# Side-chain swaps in a minibinder against a DUF1667 protein

The target is a DUF1667 domain-containing protein from Eubacteriales.

Target sequence: MKEVTMCCTTCPSGCALVVTVDGDKAVKVEGNTCKRGIKFAEKELVAPERMLTSTILVRCGGQECLIPIKSKEPMPKEKMLDAMTAIKAVRLDHPVKMGEVIIPNIVDCGVDIVACKSMEGQA

Starting binder sequence: SNIFDRVAEAAIELGYISESDVEAQKEALGEEPNPVEQLQAIVFLLAQVVSENGLSLSADELKDIIREAAGDEAEALEDEIDDYVEIYAHY

Backbone model:
Amino acid sequence: MKEVTMCCTTCPSGCALVVTVDGDKAVKVEGNTCKRGIKFAEKELVAPERMLTSTILVRCGGQECLIPIKSKEPMPKEKMLDAMTAIKAVRLDHPVKMGEVIIPNIVDCGVDIVACKSMEGQA
Amino acid sequence: SNIFDRVAEAAIELGYISESDVEAQKEALGEEPNPVEQLQAIVFLLAQVVSENGLSLSADELKDIIREAAGDEAEALEDEIDDYVEIYAHY
């Protein structure tokens, strides 16, 4: 059995966890301040997920600007590099609204990428 | 102050980014980012926005800025620093 260290992402506290691992099972979790840290550690060992933040290029009125975007919920960490490639390829030529789905089902992971702010309304 | 703010302040002082660059990325963070979300946001900012400002920042320089500004909090996040630099440095 071995020990691994991880940062819990279930709350803003970001507890530093020390997890005793047997294969892909968390047999002991230390450093958590609540029971959600235990569930996080179990999930992290088999299928880590993260929120994705980025920007998207929008051309509006002949000018280019970057609009902040994020995944609507945590997505598989292992797919984030492929997701960034897909995001980098997107070029929008119309206004966007806060919360609008920019890329549905990013990299086939079941998670939508949404706009974090509205752009002025020219279409 | 949190890890995002400390690293962003250092990067502004070094001339890599501006306060408006930071403000744009903070809108993506939401209300209660955990330290991992904060780290992701600042790595993205330094990897992408610095290049868009016409400057160059190597992966090693990016890691050094983060570690120096974050201090002890960087120890808990070493694996995440390496992972996010790899993810965003291709960008």

All structures and binding effects here are computed rather than measured, and may be mistaken.

## Asn34Leu/Ala41Ser

Q: How does the starting binder, the initial parent sequence, respond to Asn34Leu/Ala41Ser?

A: Predicted binding is reduced, and the candidate cannot be placed reliably on the target. The binder's loop residue Asn34 hydrogen-bonds to the backbone of target Thr9, which a leucine side chain cannot do. That may matter more than changing Ala41, in binder helix 3, which only grazes target Thr53.

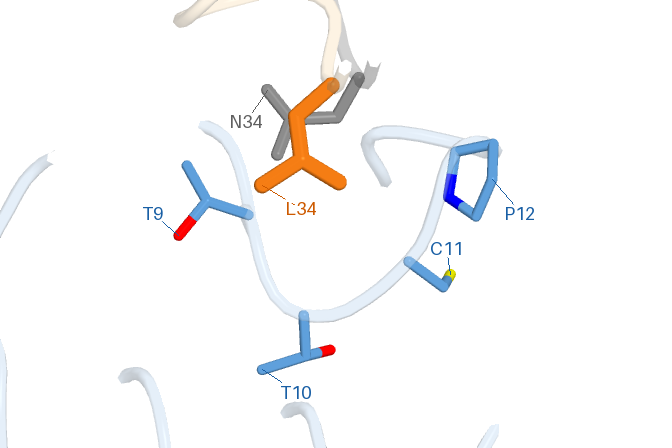
Asn34Leu overlaid on the parent's pose, with the old side chain gray, the new one orange, and target Thr9, Thr10, Cys11 and Pro12 blue. Here and below, any dashes link polar atoms that lie close in one sampled model; the discussion ignores those that don't recur across predictions.

## Glu52Tyr/Tyr91Trp

Q: What comes of Glu52Tyr/Tyr91Trp, in helix 3 and at the binder's C-terminus?

A: This candidate comes out far ahead in the prediction and becomes the parent sequence. Where Glu52 rests against target Leu66, Tyr52 lies against target Leu57 and Glu64, hydrogen-bonding to the latter. Trp91 keeps the tyrosine's contacts with target Met84 and Lys88 and adds a backbone hydrogen bond to that lysine. Larger aromatic surfaces plausibly help, though neither swap can be credited alone.

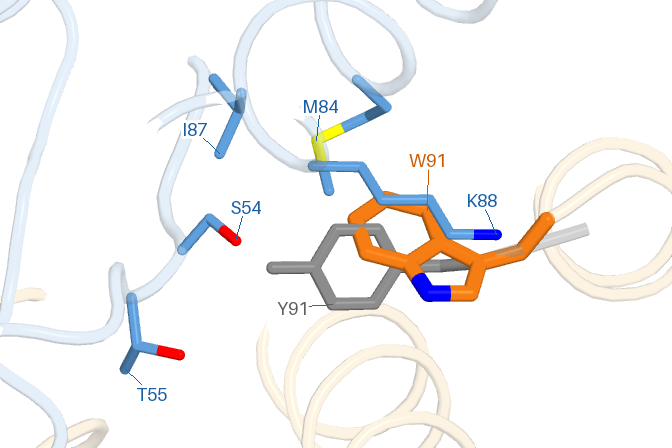
Tyr91Trp with target Met84, Ile87 and Lys88.

## Ala28Val/Gln48Phe

Q: How does Ala28Val/Gln48Phe fare in helices 2 and 3?

A: Predicted binding is greatly reduced, with no dependable bound structure. In the parent, Ala28 nestles against target Pro68 and Cys116, and Gln48 hydrogen-bonds to the backbone of target Thr55. Valine may crowd the first site, and phenylalanine has no polar group for the second.

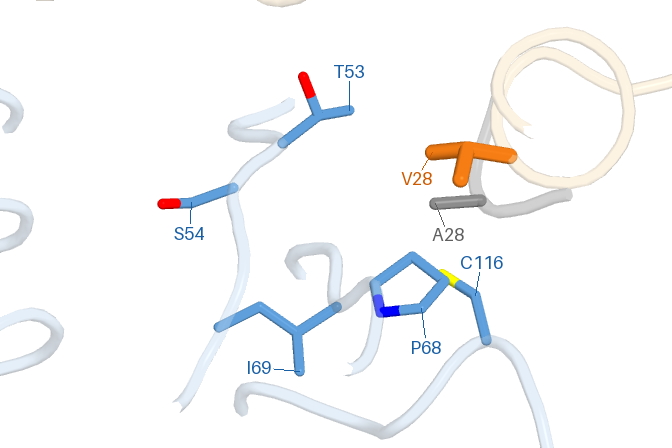
Ala28Val with target Pro68, Ile69 and Cys116.

## Gln25His/Gln40Met

Q: What happens when Gln25His/Gln40Met replaces glutamines in helices 2 and 3?

A: The candidate falls behind in the prediction. Position 25 trades contact with target Thr53 and Ser54 for a hydrogen bond to Thr55. Met40 lies against target Met51 and Leu52 but gives up glutamine's hydrogen bonds to the target backbone at Met51 and Thr53, a likely cost.

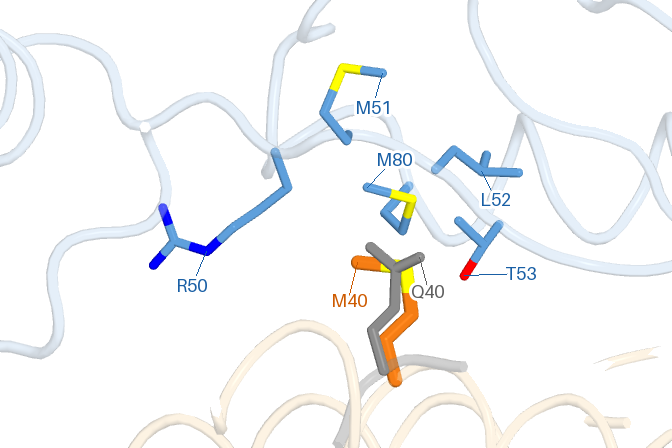
Gln40Met with target Met51, Leu52 and Thr53.

## Ala24Asn/Gln48Arg

Q: What does Ala24Asn/Gln48Arg do in the same helices?

A: Predicted binding is improved, and both swaps are carried forward. Ala24 only skims the target, whereas Asn24 hydrogen-bonds to target Lys117 and the backbone of Leu66. Arg48 keeps the bond to the backbone of target Thr55, adds bonds to that side chain and the backbone of target Ile87, and leans on target Leu66. Both longer polar side chains seem to reach previously unused partners.

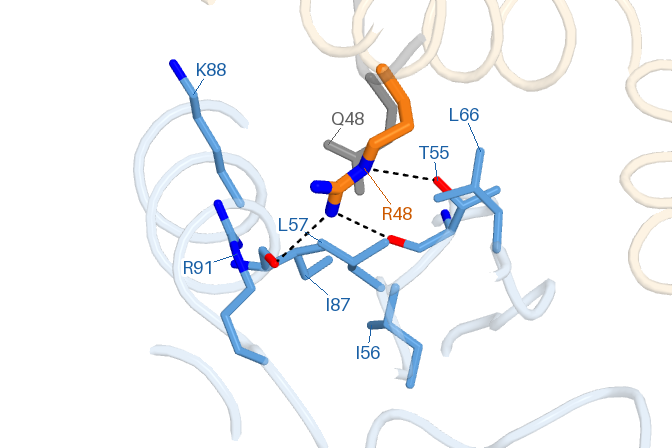
Gln48Arg with target Thr55, Leu66 and Ile87.

## Glu32Trp/Phe44Thr

Q: Where does Glu32Trp/Phe44Thr, in a loop and helix 3, leave the binder?

A: It comes out behind in the prediction. Trp32 touches target Pro12 just as the glutamate does. Thr44 gains a hydrogen bond to the backbone of target Thr53 but loses the ring's packing against target Met80 and Met84. Covering those hydrophobic side chains is probably worth more than the new bond.

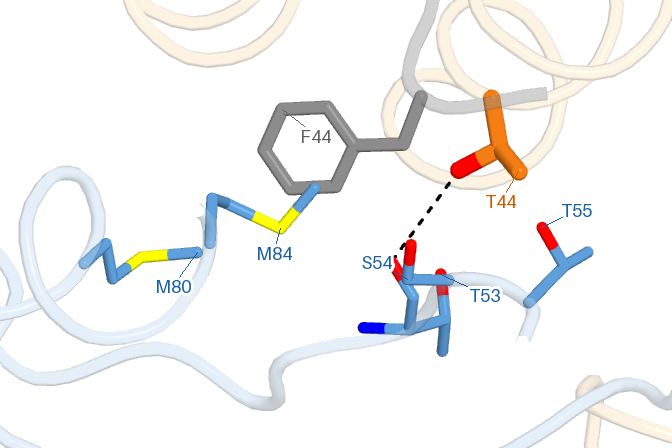
Phe44Thr with target Thr53, Ser54, Met80 and Met84.

## Glu80Asp/Tyr88Phe

Q: What is the effect of Glu80Asp/Tyr88Phe in helix 5?

A: Predicted binding is improved, giving a new parent sequence. Asp80 retains the salt bridges to target Arg50 and Lys77 but no longer sits close to target Glu44, so the shorter acid may relieve repulsion. Neither ring at position 88 holds a steady target contact. Elsewhere, binder Glu75 and Ala76 settle against target Thr5 and Met6, respectively.

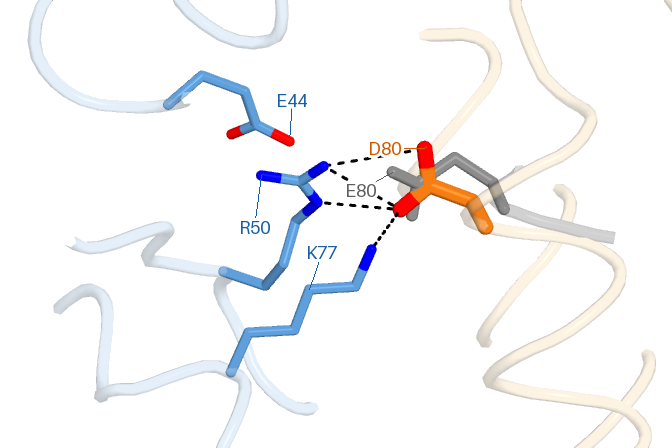
Glu80Asp with target Glu44, Arg50 and Lys77.

## Pro33Ile/Asp83Tyr

Q: How does Pro33Ile/Asp83Tyr, in a loop and helix 5, compare?

A: Predicted binding is essentially unchanged, so the parent sequence stays. Either residue at position 33 only brushes target Pro12. Tyr83 exchanges a salt bridge with target Lys77 for packing against target Met80 and hydrogen bonds to the target backbone at Lys77, Glu78 and Leu81, apparently an even trade.

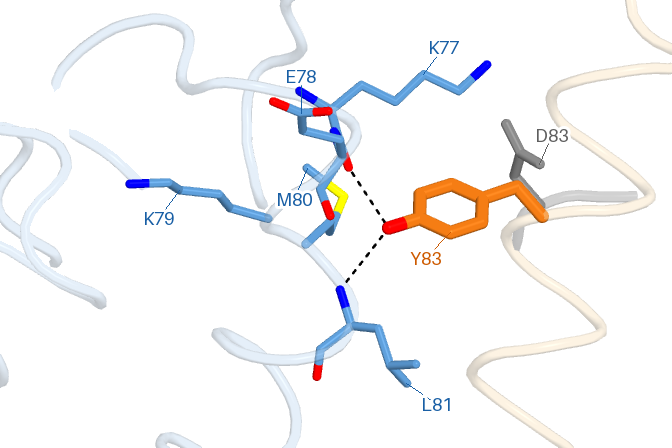
Asp83Tyr with target Lys77, Glu78, Met80 and Leu81.

## Gln25His/Val36Arg

Q: What follows from Gln25His/Val36Arg in helices 2 and 3?

A: The candidate lands far behind in the prediction. Arg36 keeps valine's contacts with target Cys7 and Thr9 and even bonds to the Cys7 backbone, but it brings positive charge close to target Arg50. Repulsion is a plausible cause, although His25 also loses glutamine's hydrogen bond to the backbone of target Ser54.

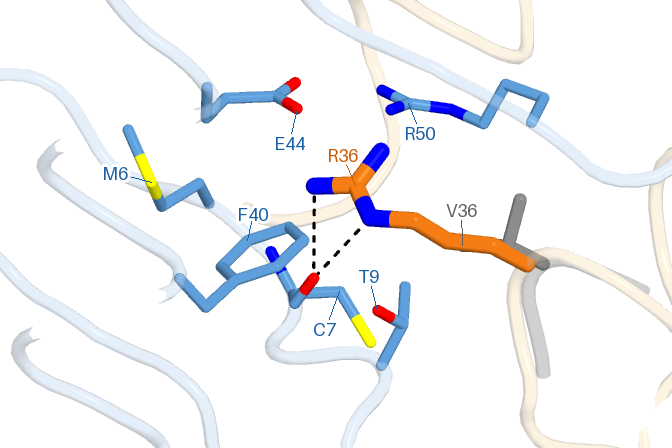
Val36Arg with target Cys7, Thr9 and Arg50.

## Ala28Pro/Asp83Lys

Q: How does the binder take Ala28Pro/Asp83Lys in helices 2 and 5?

A: Predicted binding is sharply reduced. Pro28 lacks alanine's backbone hydrogen bond to target Lys70 and may distort its helix. Lys83 still touches target Lys77 but cannot form aspartate's salt bridge, and it gains none of the compensating bonds seen with tyrosine. Either swap could be responsible.

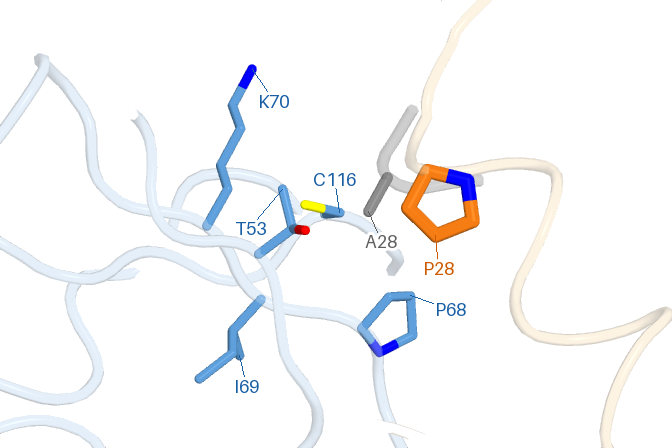
Ala28Pro with target Pro68, Lys70 and Cys116.

## Pro35Ala/Arg48Glu

Q: What about Pro35Ala/Arg48Glu, both in helix 3?

A: This pair comes out well behind in the prediction, a large setback. Pro35 fits against target Cys7 and Gly14, while alanine hardly reaches Cys7. Glu48 touches target Thr55 without arginine's hydrogen bonds to it or its contact with target Leu66. The helix appears to lose its hold at both ends.

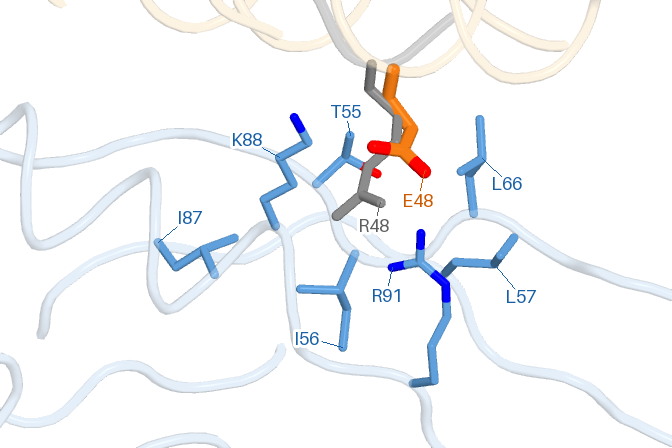
Arg48Glu with target Thr55, Leu66 and Ile87.

## Val49Ala/Asp79Glu

Q: What results from Val49Ala/Asp79Glu in helices 3 and 5?

A: Predicted binding is about the same, and neither swap is kept. Ala49 loses a glancing contact with target Leu66. Asp79 scarcely meets target Lys77, and Glu79 sits near target Glu44 without an evident penalty for the like charge. Both positions seem peripheral.

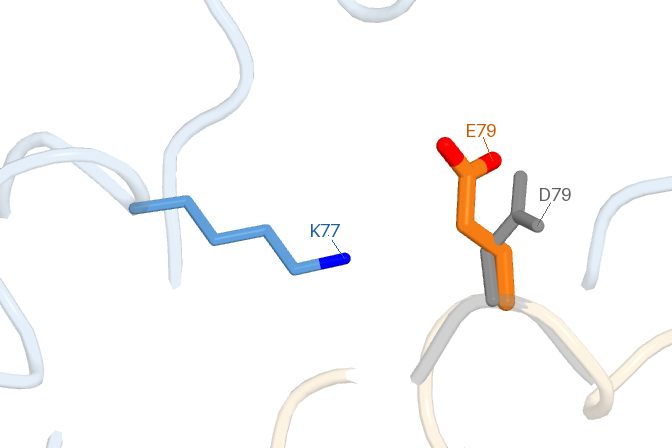
Asp79Glu with target Lys77.

## Asp79Gly/Tyr84Leu

Q: How does Asp79Gly/Tyr84Leu play out in helix 5?

A: Predicted binding is reduced. Only faint contacts disappear at the swapped positions, with target Lys77 and Arg50, so these explain little. Glycine's flexibility may weaken the helix, or the tyrosine may support the binder's own fold.

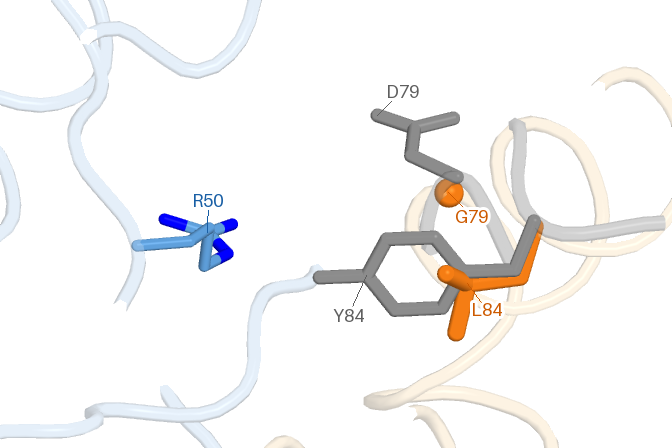
Asp79Gly/Tyr84Leu with target Arg50.

## Glu27Phe/Val36Leu

Q: What does Glu27Phe/Val36Leu bring to helices 2 and 3?

A: The candidate comes out behind in the prediction. Phe27 lies against target Pro68, Cys116 and Lys117, which glutamate only grazes, and Leu36 adds target Arg50 to valine's contacts. The extra packing does not explain the decline, though binder Asp80 now sits near target Glu44, which may repel it.

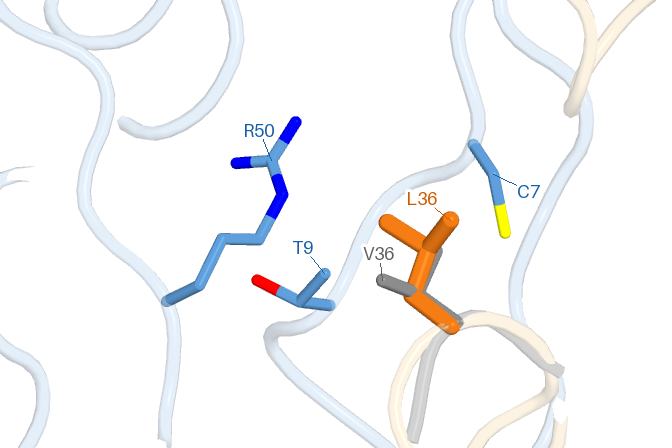
Val36Leu with target Cys7, Thr9 and Arg50.

## Glu27Asp/Asn34Leu

Q: How does Glu27Asp/Asn34Leu fare in helix 2 and the following loop?

A: Predicted binding is greatly reduced, and the binder's placement becomes uncertain. In the parent, Glu27 is marginal, whereas Asn34 bonds to the backbone of target Thr9 and touches target Pro12. Both candidates containing Asn34Leu lack a reliable pose, which casts suspicion on that swap without isolating it.

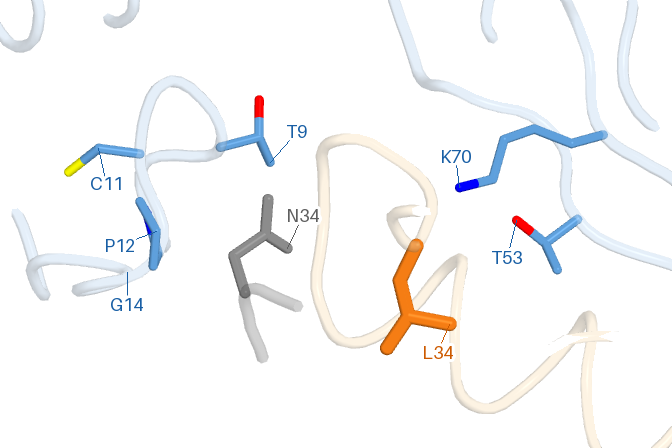
Asn34Leu overlaid on the parent's pose, with target Thr9, Cys11, Pro12 and Gly14.

## Glu27Phe/Ala41Ser

Q: What happens with the pairing Glu27Phe/Ala41Ser?

A: Predicted binding is practically unchanged, and the parent sequence is retained. Phe27 again covers target Pro68, Cys116 and Lys117, while Ser41 turns alanine's packing against target Thr53 into a hydrogen bond. Their tolerance here suggests that their earlier partners, Val36Leu and Asn34Leu, drive those declines.

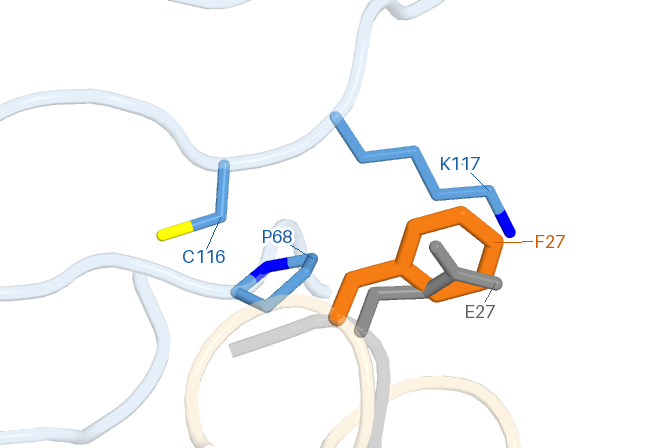
Glu27Phe with target Pro68, Cys116 and Lys117.

## Leu29Ile/Glu75Gln

Q: Where does Leu29Ile/Glu75Gln, in helices 2 and 5, stand?

A: It comes out roughly level in the prediction and is not adopted. Ile29 meets target Thr53, where leucine only skims target Lys70, and Gln75 adds a backbone hydrogen bond to the existing contact with target Thr5. Binder Gln40 loses its bond to target Met51, perhaps offsetting these gains.

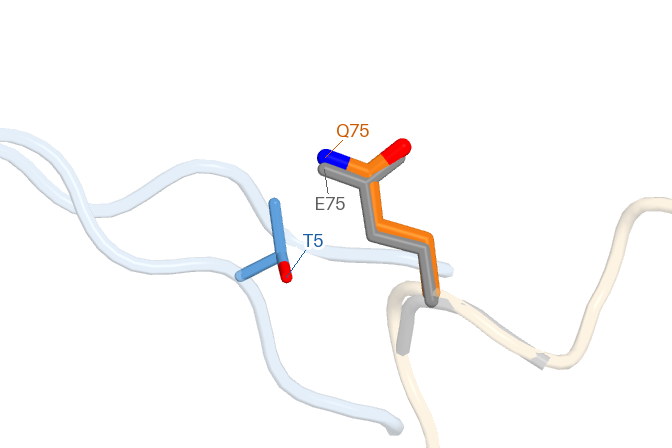
Glu75Gln with target Thr5.

## Gln25Asn/Gln40Glu

Q: What is the outcome of Gln25Asn/Gln40Glu?

A: Predicted binding is reduced. The shorter Asn25 loses the hydrogen bond to the backbone of target Ser54. Glu40 still bonds to target Thr53 but no longer to Met51. The Glu27Phe/Ala41Ser candidate loses the same bonds without falling behind, so the cost may lie in placing a charge against hydrophobic target Leu52 and Met80.

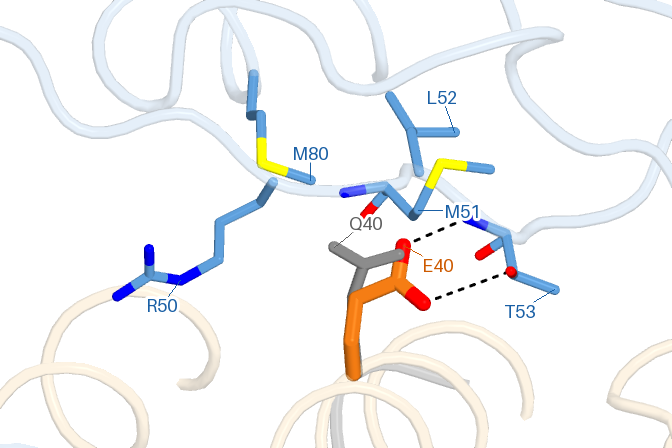
Gln40Glu with target Met51, Leu52, Thr53 and Met80.

## Gln25Arg/Tyr52Glu

Q: How does Gln25Arg/Tyr52Glu compare with the parent sequence?

A: It comes out far behind in the prediction. Arg25 gives up the bond to target Ser54 and merely brushes Thr53. Glu52 loses tyrosine's packing and hydrogen bond with target Glu64, an unsuitable partner for another acid. Binder Asn24 also loses its hydrogen bonds. This fits a useful role for Tyr52, though Arg25 may share the blame.

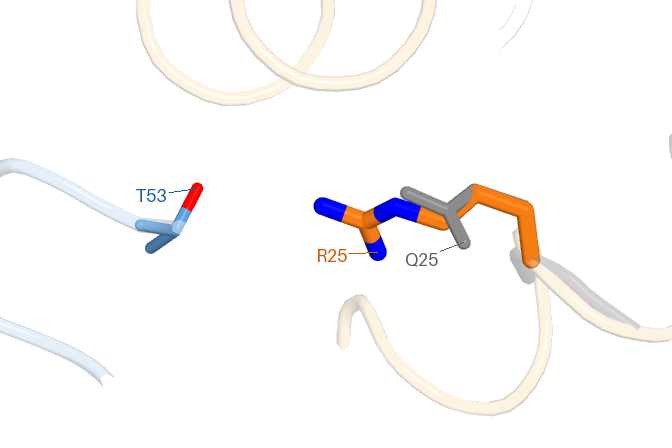
Gln25Arg with target Thr53, the old binder overlaid on the new pose.

## Ala24Asn/Gln48Arg/Glu52Tyr/Glu80Asp/Tyr88Phe/Tyr91Trp

The best design overall carries these six swaps. It comes out far ahead of the starting binder in the prediction, with a confidently modelled interface.

Final binder sequence: SNIFDRVAEAAIELGYISESDVENQKEALGEEPNPVEQLQAIVFLLARVVSYNGLSLSADELKDIIREAAGDEAEALEDDIDDYVEIFAHW

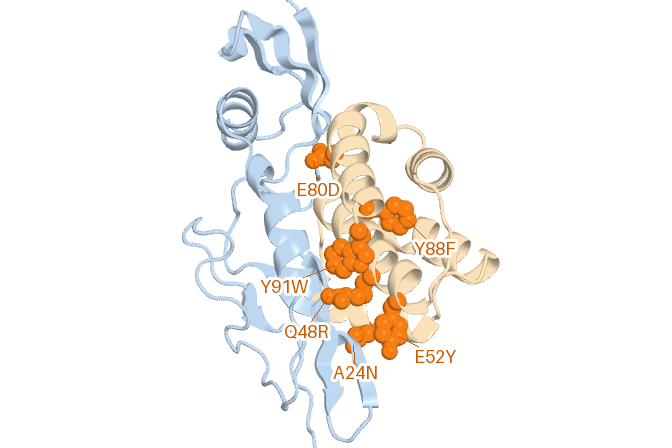
The whole final complex, with the target pale blue, the binder pale orange and the side chains that differ from the start as orange spheres.

## What this target wants from a binder

The predictions favor polar side chains that reach the target's backbone. Binder Asn34 pairs with target Thr9, Gln40 with target Met51 and Thr53, Gln25 with target Ser54, Arg48 with target Thr55, and Asn24 with target Leu66.

For packing, they favor binder Phe44 and Ile87 over target Met80 and Met84, Trp91 against target Met84 and Lys88, and Tyr52 beside target Glu64. Compact residues suit the remaining sites: binder Ala28 by target Cys116, and Pro35 and Val36 by target Cys7. A short acid at binder position 80 serves target Arg50 and Lys77 while avoiding Glu44, and position 83 appears to accept aspartate or tyrosine.

Because the swaps come in pairs, the warnings about single positions are inferences. The predictions disfavor leucine at binder position 34, methionine or glutamate at 40, phenylalanine or glutamate at 48, larger residues at 28 or 36, loss of the rings at 44 or 52, and positive charge facing target Arg50 or Lys77. Extra contacts at binder positions 27, 29 and 75 bring no evident gain in predicted binding.